Student: What surface does this minibinder cover on its target, the regulatory protein RecX from Atribacterota?

Target sequence: MGKELSEQEIGKIISEDKTTRGKEYLLRLLSRRIYSRYEISGKLKNKGYPEKIIANLIFWLENNNYINDEFFAEMWTQFRLKNKPIGKYRLNQELRIKGIKKEIIQKVIDKTYNEIDEITLARNLIEKKIESSKIKNIKIDPKKIYNFLLRRGFSGEVSKNIYNELNNKNTVTSDK

Starting binder: SIEEKFEKFLENPTAEGAEKFFKEVDKAGVYTSDDKEDMADEILEAAKSYSPEEKIELLKAMNKYKVGVEMYIELYEEQL

Structure prediction before any mutation:
């Protein structure tokens, strides 16, 4: 036995060292911003961590409440709607790309769009787009507005409603 | 005009074309980050049939100009 280490003992020490370094790395990342479980997994994979160590590190993070996908989804949603409003279909897509589970996404969408009127968001967004176009001396095409709203994740019904409002400005005005 | 160049660019989006286009957009000085994100959305729609490799090359070129496409780069890299 003596002072020599077996290959098995050396492998264990190396694995434990990589886990400890992984924890330090993850805590530095999380001190700067929140991350989804999927994002953390990707960062560890890109650093060359073995899958077993990745699983252990993620389990450790979740058990200590250092990551939480429900909290992430809520914060992502608040940030997106504050900075660049989107419709429910785009929010669903973005959270799916972040690896958030379907059940969490549905809960966040239901809460958010029960409190926020989607057509009002779309109307305000288009008013800003029209003002920006005037500053740039660019003509507004109602068909491009319709497609823009679809890309931003608004429903076809909301998008069509705004399209019709733009087309009716030259013939009918509403005081109400 | 930049709008005419954009419409022509959308006929065949390339990474080199995107770099040239967004450099002109930034030089014009009147386009916001929201404007550039909208342009990136249209570029991705025009390139929807491209291979994952072609999409990644295009997205990386655009991402140099703060157009908000980083999550799509991650998505398509996983398809390789």

Tutor: A mostly helical surface rich in lysine and arginine. The binder's acidic helix 3 faces target residues Lys84, Arg90, Lys136, Arg151 and Arg152, while its helix 5 lies against target Tyr38, Trp76 and Ile97. Nothing here is measured in a lab: structures and outcomes alike are computed. Each trial is compared with the best design so far, called the reference.

Student: Is D34Y+D35W worth synthesizing if I want tighter binding?

Tutor: No, it is predicted to bind far worse. In helix 3, Asp34 touches target Lys84 and forms a salt bridge with Arg152, while Asp35 pairs with target Lys136. With bulky aromatics replacing these small acids, the binder cannot be placed reliably. Neither swap can be blamed alone.

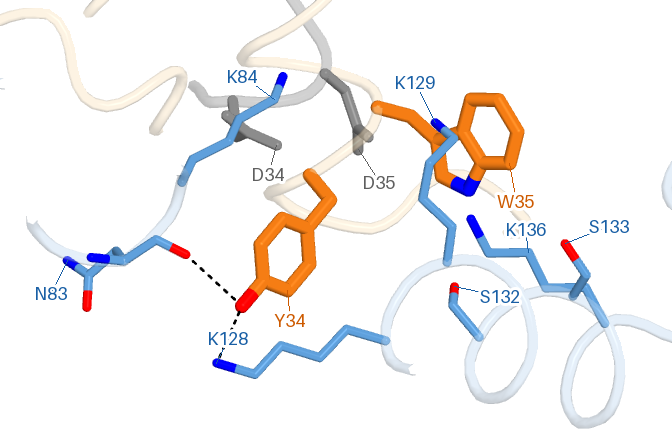
D34Y+D35W, with old side chains gray, new ones orange and target residues, including Lys84 and Lys136, blue. Throughout, dashed lines are the polar contacts of just the one model drawn; some don't hold up in repeat predictions, and the text doesn't count them.

Student: What is your verdict on M71I: a help, a hindrance or neither?

Tutor: Neither, by prediction, so the reference stands. Met71 in helix 5 rests against target Trp76, Glu94 and Ile97, whereas isoleucine keeps only Glu94. The binder shifts, picking up contacts with target Lys134 and Ile135 but losing others, including a salt bridge to Lys144. Gains and losses may cancel.

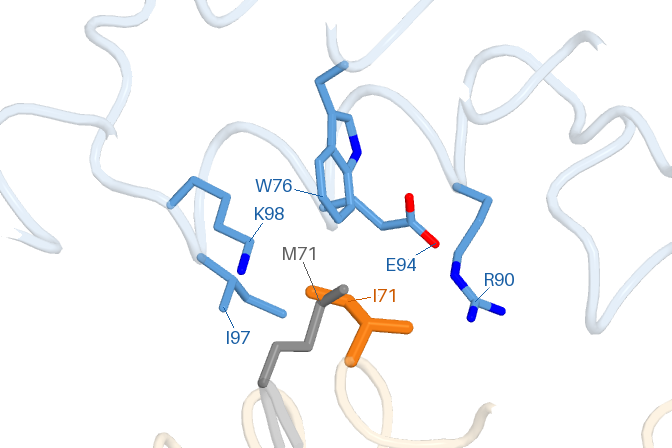
M71I beside target Trp76, Glu94 and Ile97.

Student: True or false: E74F+L75K changes binding very little.

Tutor: False; predicted binding improves, and this becomes the reference. In helix 5, Glu74 has no lasting partner, while phenylalanine grazes target Tyr38. Lys75 leans on target Ile97 just as leucine does, and binder Glu78 loses its hydrogen bond to Tyr38. An aromatic ring may suit that tyrosine better than an acid, but the credit belongs to the pair.

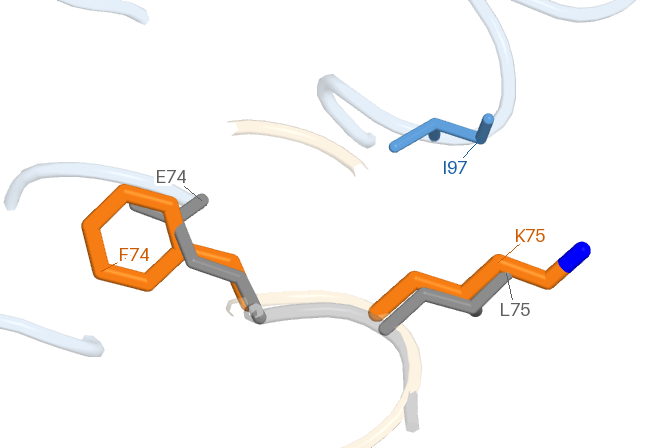
E74F+L75K with target Ile97.

Student: Is E45G likely to harm binding?

Tutor: Yes, the predicted harm is large. Neither Glu45 nor glycine holds a steady target contact from this spot in helix 3. Elsewhere, binder Asp38 trades target Arg151 for Lys84 and Arg152, and binder Asp34 loses its bridge to Arg152. The contacts do not readily explain so large a drop; flexible glycine may weaken the helix.

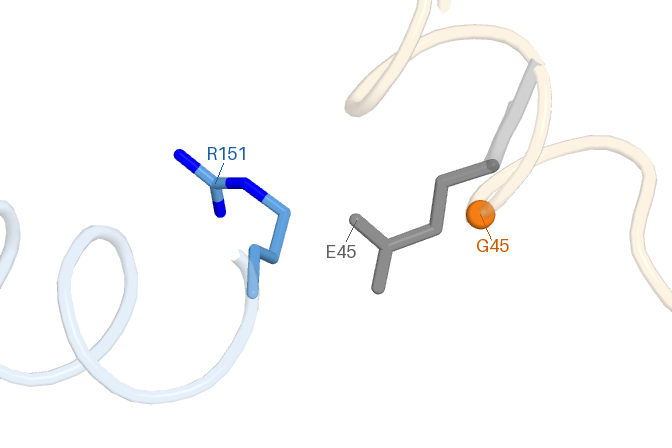
E45G near target Arg151.

Student: How does E3H affect recognition of the target?

Tutor: Recognition is predicted to suffer badly. Glu3 in helix 1 lies against target Ile138, and with histidine no dependable arrangement of the complex emerges. That modest contact hardly explains the result, though losing negative charge near a basic surface may contribute.

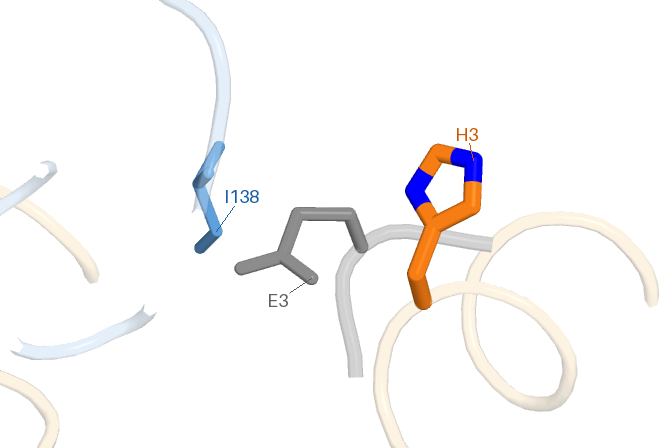
E3H next to target Ile138.

Student: Would D34M be worth making for tighter binding?

Tutor: Likely yes: computed binding improves, and the swap joins the reference. Asp34 offers a salt bridge to target Arg152, while methionine nestles among target Lys84, Leu125, Phe148 and Arg152. A flexible, nonpolar chain plausibly suits this pocket, since even lysine and arginine have greasy stems. Binder Glu37 also takes over the bridge to Arg152, leaving target Arg90 and escaping the like charge of target Glu94.

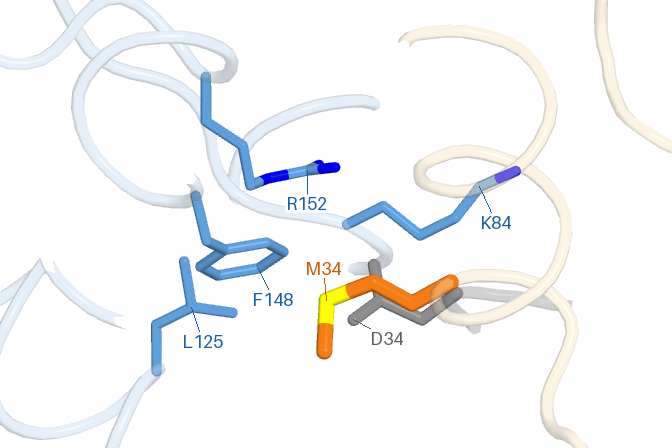
D34M among target Lys84, Leu125, Phe148 and Arg152.

Student: Is S33Y+K75W a help, a hindrance or neither?

Tutor: A major hindrance, as modelled. Ser33 in helix 3 only brushes target Lys84, and Lys75 sits on target Ile97. The variant has no trustworthy placement, so its contacts are unknown. Either large ring might crowd the interface.

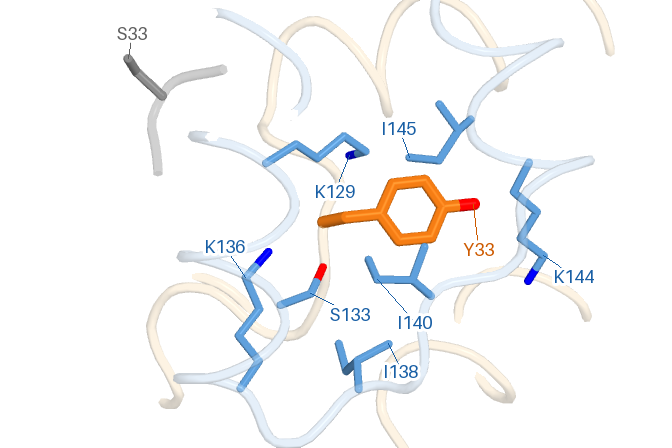
S33Y laid onto the earlier design's pose, near target Lys129, Lys136 and Ile138.

Student: True or false: D41G+E77P makes little difference to binding.

Tutor: False; predicted binding deteriorates sharply, leaving no clear binding mode. Asp41 in helix 3 pairs with target Arg90, and Glu77 in helix 5 just reaches target Asn46. Glycine removes that pairing charge, and both glycine and proline tend to disrupt helices, so either swap could be responsible.

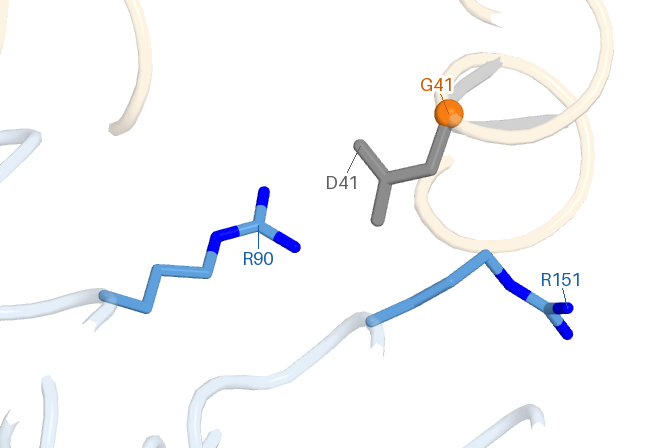
D41G overlaid on the earlier design's pose, with target Arg90 and Arg151.

Student: Should I expect D26N to hurt binding?

Tutor: No, it is predicted to be neutral, and it is not kept. Position 26 is in helix 2, where neither aspartate nor asparagine steadily engages the target.

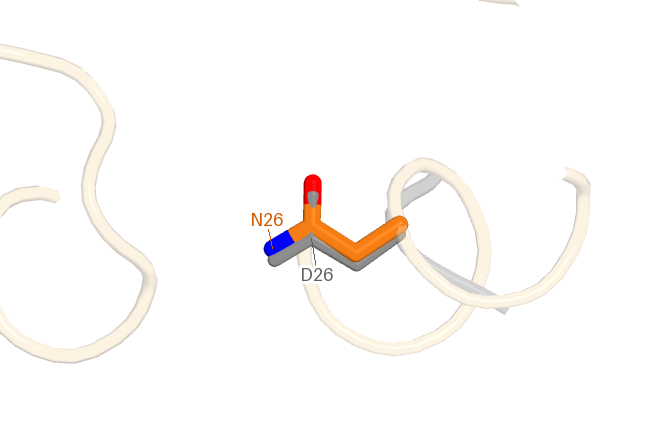
D26N, with no target residue close enough to be drawn.

Student: Could you help me understand what D41N does to recognition?

Tutor: Modelled recognition suffers greatly, and the binder finds no convincing position. Asparagine is about the size of aspartate but lacks the charge for a salt bridge with target Arg90. That suggests the charge matters here, which also fits the trial containing D41G.

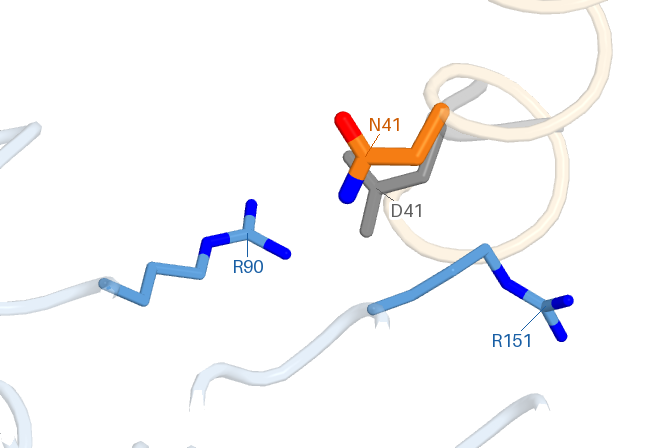
D41N superimposed on the earlier design's pose, with target Arg90 and Arg151.

Student: Is F74K worth synthesizing for a tighter binder?

Tutor: No, it is expected to bind much worse. In the current reference, Phe74 lies across target Tyr38, Glu39 and Gly42; with lysine, the docking becomes uncertain. A flat ring probably covers this patch in a way a slender, charged chain cannot, even with an acid nearby.

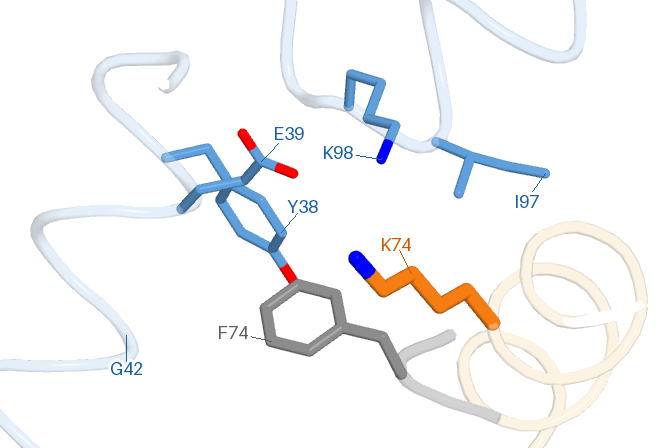
F74K facing target Tyr38, Glu39 and Gly42.

Student: And your verdict on D35Y+E42Y?

Tutor: A severe hindrance, the prediction says. In helix 3, Asp35 bridges to target Lys136 and Glu42 to target Arg151. Tyrosines cannot supply those charge pairs, and no reliable complex results. The lost charges are a plausible cause, but their effects cannot be separated.

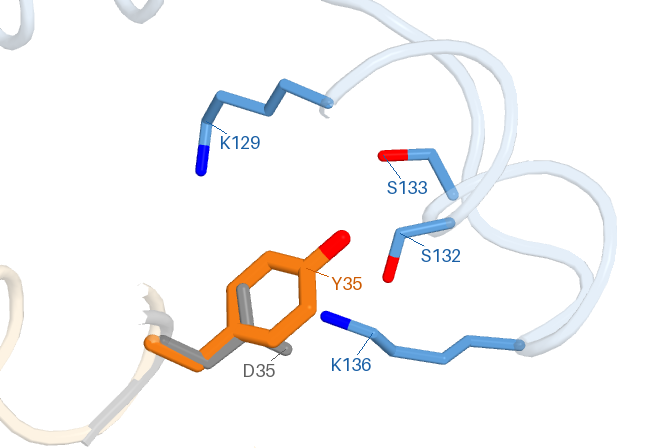
D35Y placed on the earlier design's pose, near target Lys129, Ser132 and Lys136.

Student: True or false: M71A leaves binding much as it is.

Tutor: False; computed binding deteriorates. Met71 now fits against target Trp76, Glu94, Ile97 and Lys98, whereas alanine only skims Ile97 and Lys98. Binder Met34 also loses target Phe148, and binder Glu37 comes close to the like-charged Glu94. Alanine seems too small to fill the site.

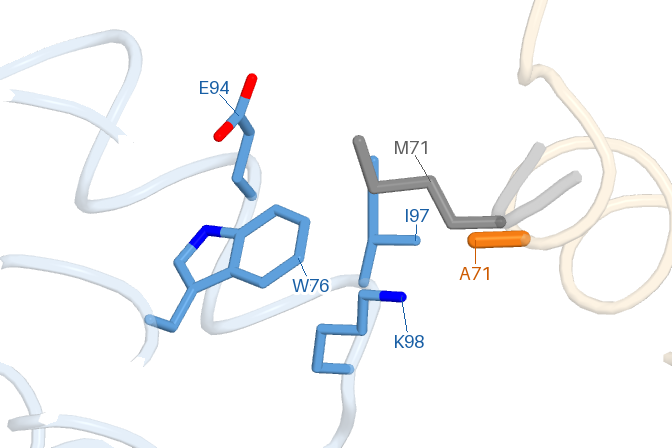
M71A with target Trp76, Glu94, Ile97 and Lys98.

Student: Is M71I likely to be harmful on the present reference?

Tutor: No, it is predicted to be beneficial, and it is carried forward. Isoleucine retains methionine's contacts with target Trp76, Glu94, Ile97 and Lys98, while binder Phe74 exchanges target Gly42 for Ile97. The stiffer, branched chain may fit better now that D34M and E74F+L75K are present. The same swap looks neutral on the starting design, so context appears to matter.

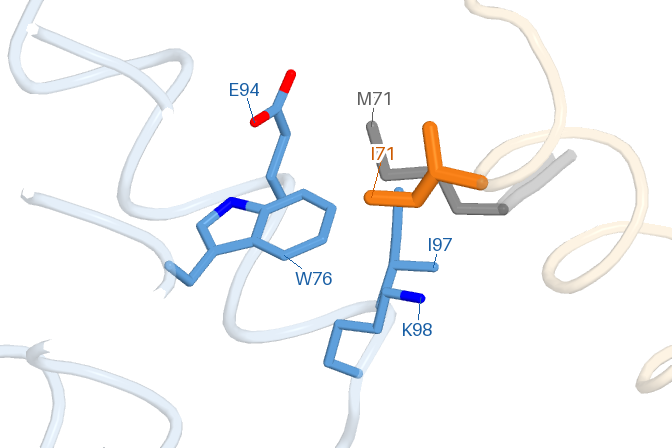
M71I amid target Trp76, Glu94, Ile97 and Lys98.

Student: What is the effect of E45K on recognition?

Tutor: Predicted recognition suffers. In this reference Glu45 rests against target Arg151, while lysine makes no lasting contact and may be repelled by it. Together with E45G, this suggests that a helix-friendly acid suits the position even when it has no steady partner.

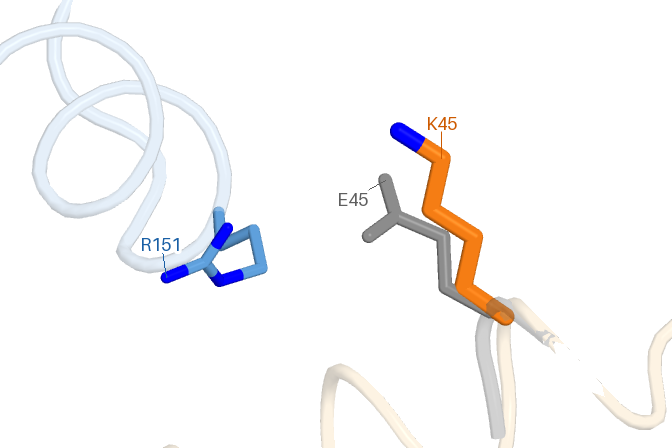
E45K beside target Arg151.

Student: Which design comes out best overall?

Tutor: The one carrying D34M+M71I+E74F+L75K, with a confidently modelled interface and far better predicted binding than the start.

Its sequence is: SIEEKFEKFLENPTAEGAEKFFKEVDKAGVYTSMDKEDMADEILEAAKSYSPEEKIELLKAMNKYKVGVEIYIFKYEEQL

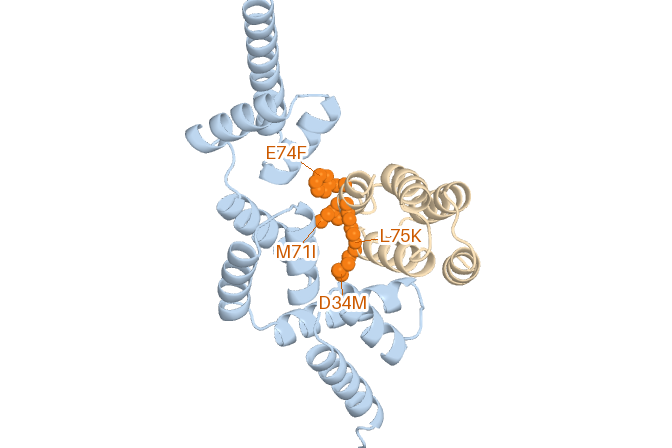
The whole final complex, with the target pale blue, the binder pale orange and side chains that differ from the start as orange spheres.

Student: So what does this target want from a binder?

Tutor: The predictions favor an acidic helix 3 with a nonpolar anchor. The clearest case for an acid is Asp41, facing target Arg90. Binder Asp35 pairs with target Lys136, binder Glu37 with target Arg80, Lys84 and Arg152, and binder Asp38, Glu42 and Glu45 gather around target Arg151. The anchor is Met34, reaching target Leu125 and Phe148. In helix 1, Glu3 is preferred over histidine.

On helix 5, they favor a substantial hydrophobic side chain at 71, here isoleucine, against target Trp76 and Ile97, and an aromatic ring at 74 against target Tyr38. They argue against shrinking 71, putting lysine at 45 or 74, neutralizing 41, or placing glycine in helix 3. Proline in helix 5 and bulky aromatics at 33, 34, 35, 42 or 75 also look risky, though that evidence comes only from paired swaps.